# Binder mutations against ribosomal protein uS4

A phenylalanine projects from one helix of the target, in a site where nonpolar side chains lie among many lysines and arginines. The target is small ribosomal subunit protein uS4 from Methylobacillus flagellatus, and the design is a helical minibinder of 78 residues.

Target sequence: MSRFTGPRLKVMRALGIDLPGLSRKTIEARPTPPGQHGAKNTRRKKSDFGVKLQEKQKLRFNYGLSEKQLRRLMVDARKGKSPTGETLLQLLERRLDNVVFRAGFAPTIAAARQLVTHRHVMLNGKSVNIPSIRVRVGDEISLKASSTKLPIVVETLANPPLTRPEWISWAEQSQQAKVAHLPAAEDVPFPVDVQQVVEYYANRL

Starting binder: DQAEANMYATFDEYDALMDEAMETGVKPHKSPEILAKMDAMVQAMRDAGMSEEEIADMMEFVKKEQYALFGMTPEDVQ

In silico complex, binder last:
């Protein structure tokens, strides 16, 4: 139940990376006068703890999750036989709000979450309002017919922030996304060292 | 290592307080609980053996995160 109210670009600048789920804007390079180059970013030394913390925050801010929500996903990712880091990234990408975003219905995950909570989203032909639904292979995601006219939806479909990933197939005529297979770690649309996140939580859940 | 475990726990508690503050709209500099937790985070990092330089770097990141999430300025934390 995270509510982000601050400037999204400042978060990405603090983390030094574009987070497509948080903002469609990118970190803009600014020419630095020669005299200012001599004082490079003075943060010369991140502790091992700091590295782990910052990688964890990338996941929270991109997917719009509270610490409690991320910890619960980490607990789930530790179950089973697959590597924990890859499983965590899969579980994050499989959230309904993220799927609505990755399908191109909304420009950010926060906007996609609002579409879900306000019952604009159809899952397998039924109206749903739970952003944390874990999609499965074969699931079909679309909007209510009345919702396809929302300006934010029309604008986003015309100019999506990302190319749809290969694990989401798109039917243009019906404006329907279908989960073709489970996402892989390489489908995450921003760089993250998930092993650092796994280590952040090691022996602490 | 008990000091290291305490450091992680203190940061987890801080994140929970920040999540609550984001939900309720309370800015961090107006929350005595968050301010006290930030002091505890500094001490926990010190107890865990982090250098003063590393601690300062971490707290700079923590404050930048607050500014970004809540639309604050450095003056708001005076």
């Amino acid at each position: 139940m995270s509510r982000f109210t601050g400037p999204r670009l400042k978060v990405m600048r603090a983390l030094g990376i574009d987070l497509p789920g948080l903002s469609r804007k990118t970190i803009e390079a600014r020419p630095t006068p020669p005299g200012q180059h001599g004082a490079k970013n003075t943060r010369r030394k991140k502790s091992d703890f700091g590295v782990k913390l910052q990688e964890k925050q990338k996941l929270r801010f991109n997917y719009g999750l509270s610490e409690k929500q991320l910890r619960r996903l980490m607990v789930d990712a530790r179950k089973g036989k697959s590597p924990t880091g890859e499983t965590l990234l899969q579980l994050l990408e499989r959230r309904l709000d993220n799927v609505v975003f990755r399908a191109g219905f909304a420009p950010t995950i926060a906007a996609a979450r609002q579409l879900v909570t306000h019952r604009h989203v159809m899952l397998n032909g039924k109206s749903v309002n739970i952003p944390s639904i874990r999609v499965r292979v074969g699931d079909e995601i679309s909007l209510k017919a009345s919702s396809t006219k929302l300006p934010i939806v029309v604008e986003t479909l015309a100019n999506p922030p990302l190319t749809r990933p290969e694990w989401i197939s798109w039917a243009e005529q019906s404006q329907q996304a279908k989960v073709a297979h489970l996402p892989a770690a390489e489908d995450v649309p921003f760089p993250v060292d998930v092993q650092q996140v796994v280590e952040y939580y090691a022996n602490r859940l | 290592d008990q000091a290291e475990a305490n450091m992680y726990a203190t940061f987890d508690e801080y994140d929970a307080l920040m999540d609550e503050a984001m939900e309720t709209g309370v800015k961090p500099h107006k929350s005595p609980e968050i301010l006290a937790k930030m002091d505890a985070m500094v001490q926990a990092m010190r107890d865990a053996g982090m250098s003063e330089e590393e601690i300062a770097d971490m707290m700079e990141f923590v404050k930048k995160e607050q500014y970004a999430l809540f639309g604050m300025t450095p003056e708001d934390v005076q």

Every structure and outcome here comes from computation, not from measured binding. Each candidate mutates the working design, the best binder so far, and replaces it only if predicted to be better.

## Methionine 18 to isoleucine, leucine 69 to isoleucine

Q: Is this pair of mutations an upgrade?

A: No, a predicted downgrade. Binder Leu69, on helix 3, lies against target Phe4 and Phe61, and its backbone hydrogen-bonds to Thr5 and Gly6. Isoleucine keeps only Phe61, and the binder shifts. Position 18 has no stable target contact either way, which points to position 69 without proving it responsible.

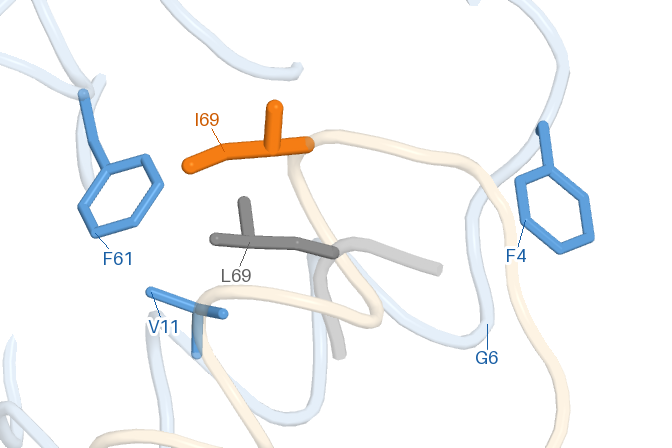
Leucine 69 to isoleucine, old side chain gray and new orange, with target Phe4, Gly6, Val11 and Phe61 in blue. Dashes in these pictures mark polar contacts in a single prediction; a bond that most other predictions lack is treated as absent in the text.

## Aspartate 15 to valine, lysine 64 to leucine

Q: Up, down or flat: how does this pair affect predicted binding?

A: Down. On binder helix 1, Val15 gives up aspartate's salt bridges to target Lys56 and Arg60. On helix 3, Leu64 settles against target Ala14, which lysine only grazes. The lost charge pairs may outweigh that gain.

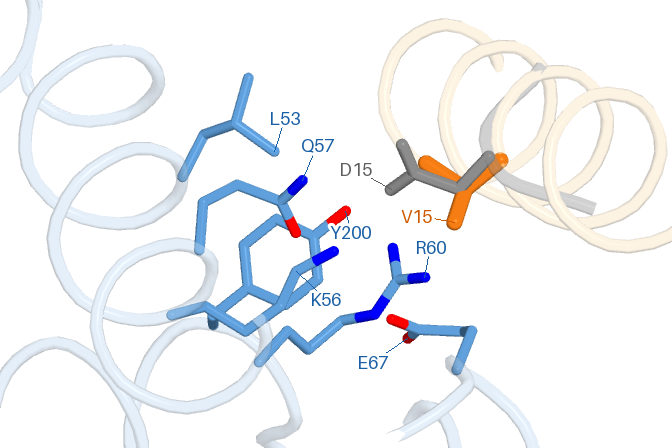
Aspartate 15 to valine, with target Lys56, Arg60 and Glu67.

## Methionine 50 to lysine

Q: Is this candidate a worse binder than the working design?

A: No, it is predicted to bind about the same. This binder loop residue skims target Ser47 as methionine and Phe49 as lysine, so little seems at stake.

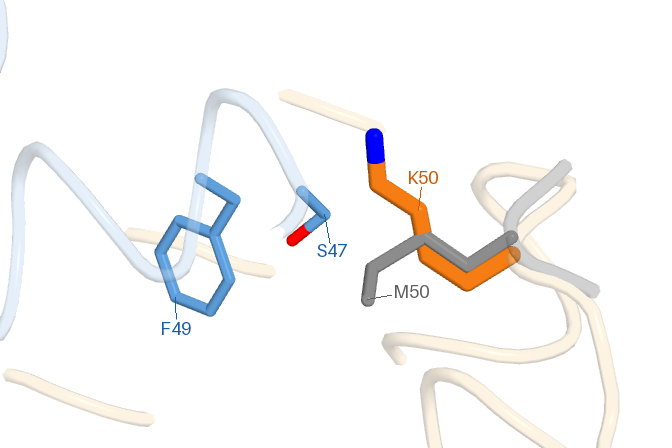
Methionine 50 to lysine, with target Ser47 and Phe49.

## Phenylalanine 61 to asparagine, tyrosine 67 to phenylalanine

Q: Is binding impaired by these mutations?

A: No, it is preserved in the model. Binder position 61 loses its contacts with target Leu15 and Gln54. The binder shifts, and its Phe67, also on helix 3, meets target Val11 and Leu15. One ring may compensate for the other.

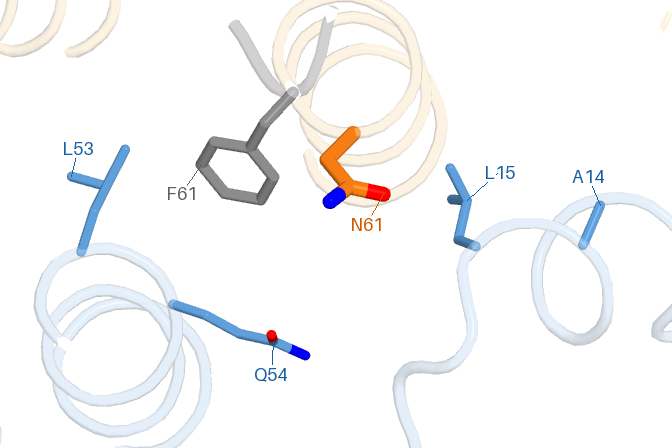
Binder phenylalanine 61 to asparagine, with target Leu15 and Gln54.

## Phenylalanine 70 to leucine

Q: Is phenylalanine 70 to leucine an upgrade?

A: No, a computed downgrade. Binder Phe70, on helix 3, only brushes target Thr5 and Gly6, and leucine makes no lasting contact. The binder repositions, exchanging contacts along that helix, which may matter more than the small local loss.

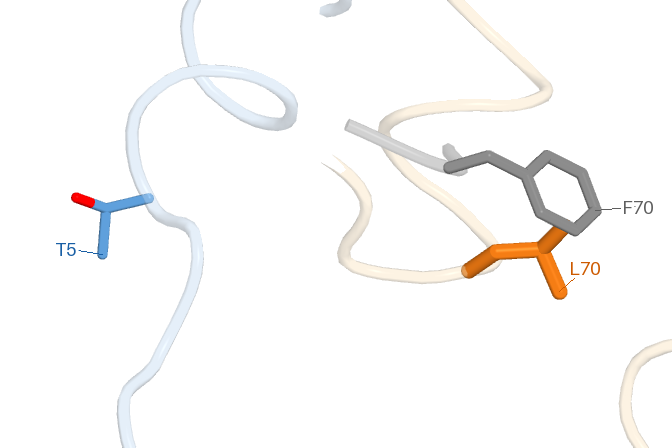
Phenylalanine 70 to leucine, with target Thr5.

## Leucine 69 to asparagine

Q: Does this mutation send predicted binding up or down, or leave it flat?

A: Down, by a long way. Binder Asn69 loses leucine's contacts with target Phe4, Thr5 and Gly6, and hardly reaches target Phe61. A polar amide is probably a poor partner for these aromatic rings.

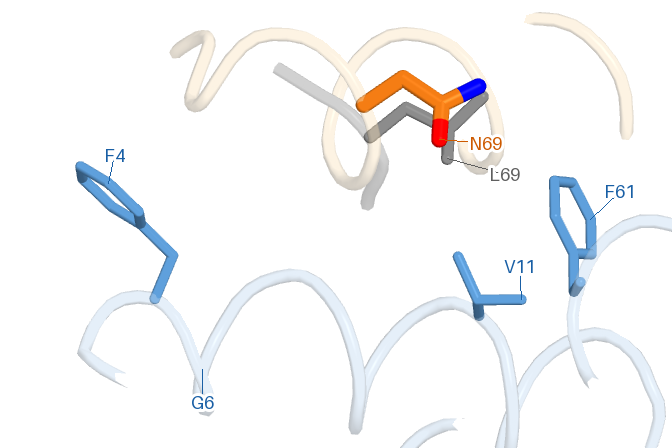
Leucine 69 to asparagine, with target Phe4, Gly6 and Phe61.

## Methionine 7 to lysine, methionine 58 to valine

Q: Does this pair make a worse binder than the working design?

A: No, it is predicted to bind better, and both mutations are kept. Binder positions 7 (helix 1) and 58 (helix 3) still touch target Phe49, though the shorter valine leaves Gly50 and Leu53. Binder Met45 and Met50 now reach Phe49, and binder Phe61 reaches Leu53. This repacking may explain the gain, but neither mutation can be credited alone.

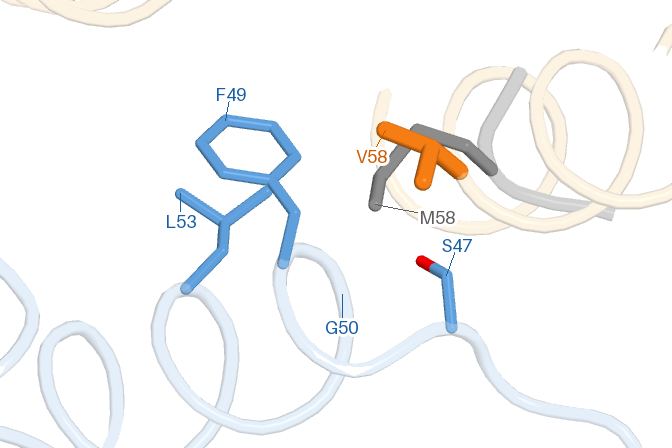
Methionine 58 to valine, with target Phe49, Gly50 and Leu53.

## Aspartate 15 to tyrosine

Q: Is binding impaired by aspartate 15 to tyrosine?

A: Not at all; predicted binding is enhanced, and Tyr15 joins the working design. Aspartate pairs with target Lys56 and Arg60 but sits near the negative Glu67. Tyrosine instead rests against target Leu53, Gln57 and Glu67. Broader packing and less repulsion plausibly repay the lost salt bridges. The earlier valine also removes the charge but lacks this reach.

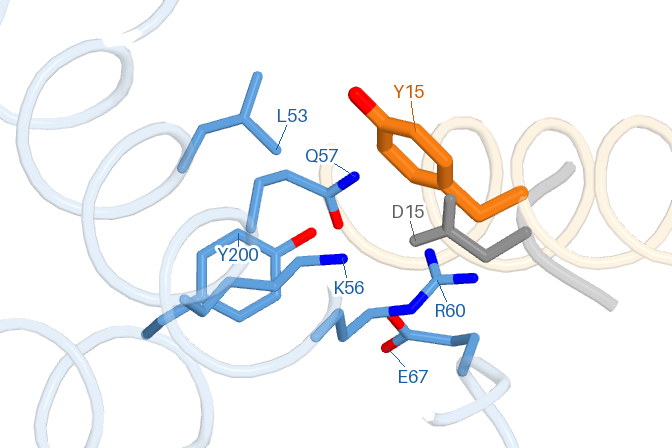
Aspartate 15 to tyrosine, with target Leu53, Gln57 and Glu67.

## Aspartate 12 to glutamate, glutamate 60 to asparagine

Q: Is this pair an upgrade?

A: No, more of a predicted sidegrade. On binder helix 1, Glu12 retains the salt bridges to target Arg71 and Arg204. On helix 3, Asn60 loses one to target Arg44, while binder Glu53 gains one to Arg43, perhaps evening the balance.

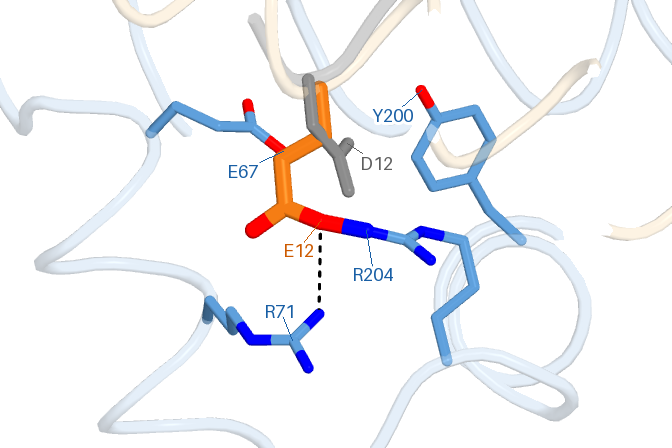
Aspartate 12 to glutamate, with target Arg71 and Arg204.

## Glutamate 65 to threonine

Q: Up, down or flat: what happens to modelled binding?

A: Flat. Binder Thr65, on helix 3, stays against target Phe61 but loses glutamate's hydrogen bond and packing with Gln57. That bond appears dispensable.

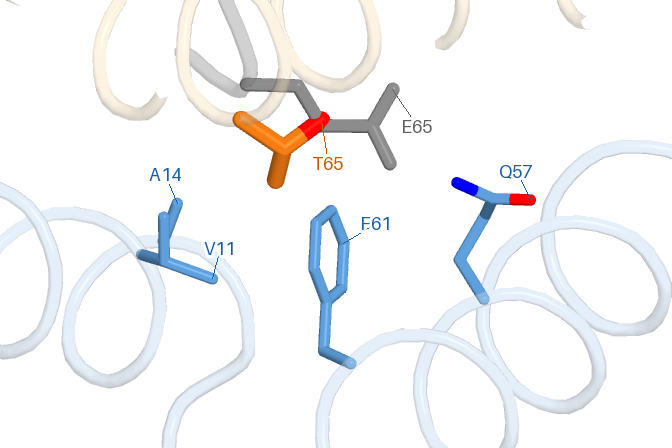
Glutamate 65 to threonine, with target Gln57 and Phe61.

## Tyrosine 15 to glutamate, glutamate 54 to tyrosine

Q: Is the binder worse after these mutations?

A: Yes, it is predicted to bind worse. Binder Glu15 restores salt bridges to target Lys56 and Arg60, but abandons Leu53 and Gln57 and returns negative charge beside Glu67. Binder position 54 touches target Lys45 and Ser47 either way, so losing Tyr15 is the likelier cause.

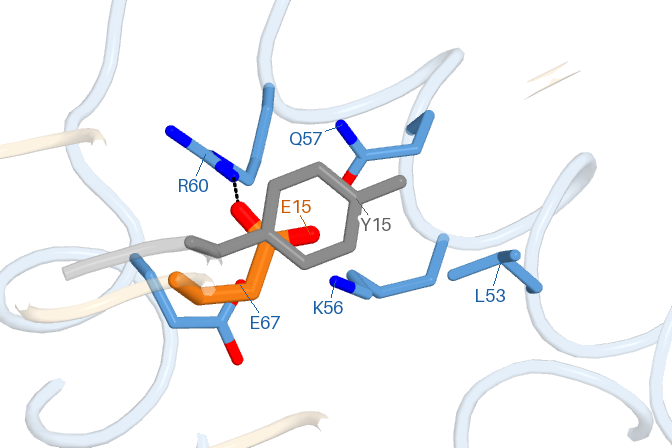
Tyrosine 15 to glutamate, with target Leu53, Lys56, Arg60 and Glu67.

## Glutamate 23 to tyrosine, leucine 69 to methionine

Q: Does this pair impair binding?

A: No, computed binding is preserved. Binder Met69 loses target Phe4 and Gly6 but still meets target Phe61, suggesting that a nonpolar contact there can suffice. Position 23, on binder helix 1, goes from faint target contact to none that persists.

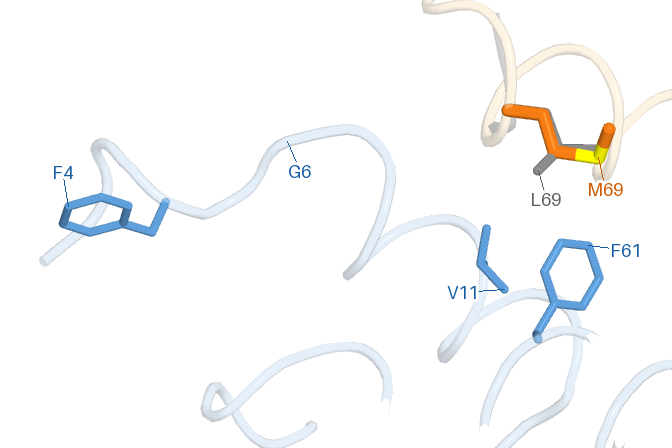
Leucine 69 to methionine, with target Phe4, Gly6 and Phe61.

## Tyrosine 15 to glutamine, glutamate 53 to tyrosine

Q: Are these mutations an upgrade?

A: No, a predicted downgrade. Binder Gln15 hydrogen-bonds to target Arg60 but misses Leu53 and Gln57. Binder Tyr53 also loses glutamate's contact with target Lys45. Either loss could contribute, though a neutral side chain at 15 may not be enough without the ring.

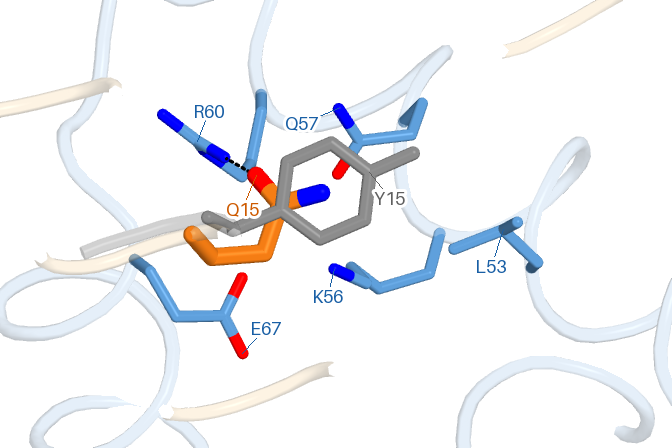
Tyrosine 15 to glutamine, with target Leu53, Gln57 and Arg60.

## Alanine 16 to aspartate, methionine 22 to glutamine

Q: Up, down or flat: where does predicted binding go?

A: Up, and both helix 1 mutations carry forward. Where alanine has no firm contact, binder Asp16 lies against target Lys68 and forms a salt bridge with Arg71. Binder Gln22 drops methionine's contact with target Phe4. An acid suits this basic patch, but its share of the gain is not isolated.

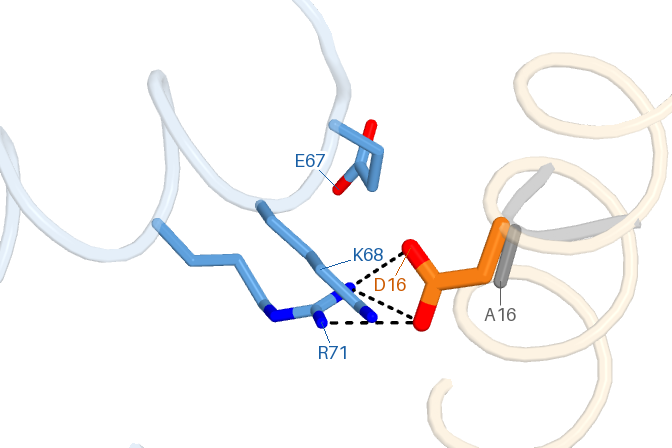
Alanine 16 to aspartate, with target Lys68 and Arg71.

## Aspartate 16 to alanine, leucine 69 to isoleucine

Q: Does this candidate bind worse than the working design?

A: No, it is expected to bind about the same. Binder Ala16 loses target Lys68 and Arg71, but binder Asp12 regains its Arg71 salt bridge, possibly compensating. Asp16 therefore seems nonessential. Leu69 by now lies only against target Phe61, a contact isoleucine keeps.

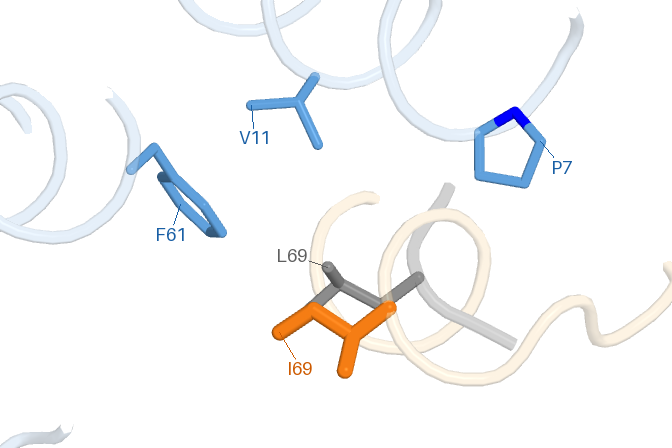
Leucine 69 to isoleucine, with target Pro7, Val11 and Phe61.

## Methionine 50 to leucine, serine 51 to threonine

Q: Is binding impaired by these loop mutations?

A: No, it is predicted to hold. Binder Leu50 keeps methionine's contact with target Phe49 and adds Ser47, while position 51 has no consistent target contact either way. One nonpolar side chain apparently stands in for another.

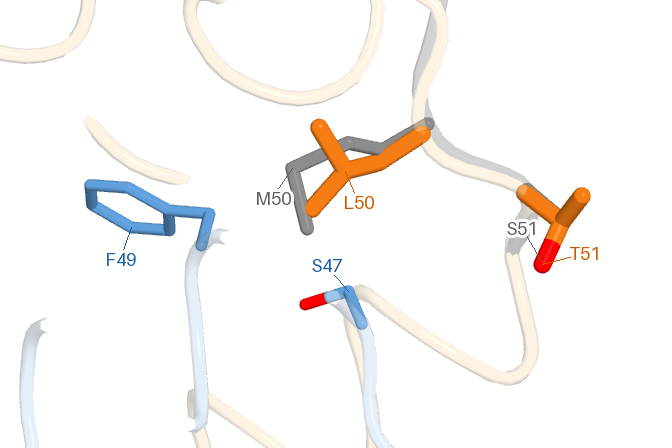
Methionine 50 to leucine and serine 51 to threonine, with target Ser47 and Phe49.

## What this target wants

The best design overall carries methionine 7 to lysine, aspartate 15 to tyrosine, alanine 16 to aspartate, methionine 22 to glutamine and methionine 58 to valine. It is predicted to bind far better than the start, with a confidently modelled interface.

Final binder: DQAEANKYATFDEYYDLMDEAQETGVKPHKSPEILAKMDAMVQAMRDAGMSEEEIADVMEFVKKEQYALFGMTPEDVQ

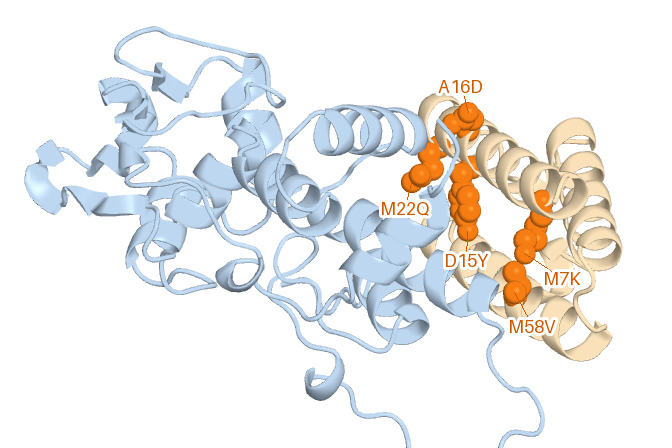
The final complex, target pale blue and binder pale orange, with side chains that differ from the start as orange spheres.

The predictions favor surrounding target Phe49 with mostly nonpolar side chains: binder Tyr8, Phe11, Met45, Met50 and Val58, joined by Lys7. At binder position 15 they favor tyrosine, whose ring reaches target Leu53 and Gln57. Nearby, binder Asp12, Asp16 and Asp19 pair with target Arg204, Arg71 and Arg60 respectively, although Asp16 appears replaceable and Tyr8, Phe11 and Asp19 are never varied.

On binder helix 3, the predictions favor a nonpolar residue at 69 facing target Phe61, and phenylalanine over leucine at 70. They weigh most heavily against asparagine at 69. Candidates with valine, glutamate or glutamine at 15 also fare worse, though each carries a second mutation. Even on this basic surface, trading aromatic packing for salt bridges at that position looks like a change to avoid.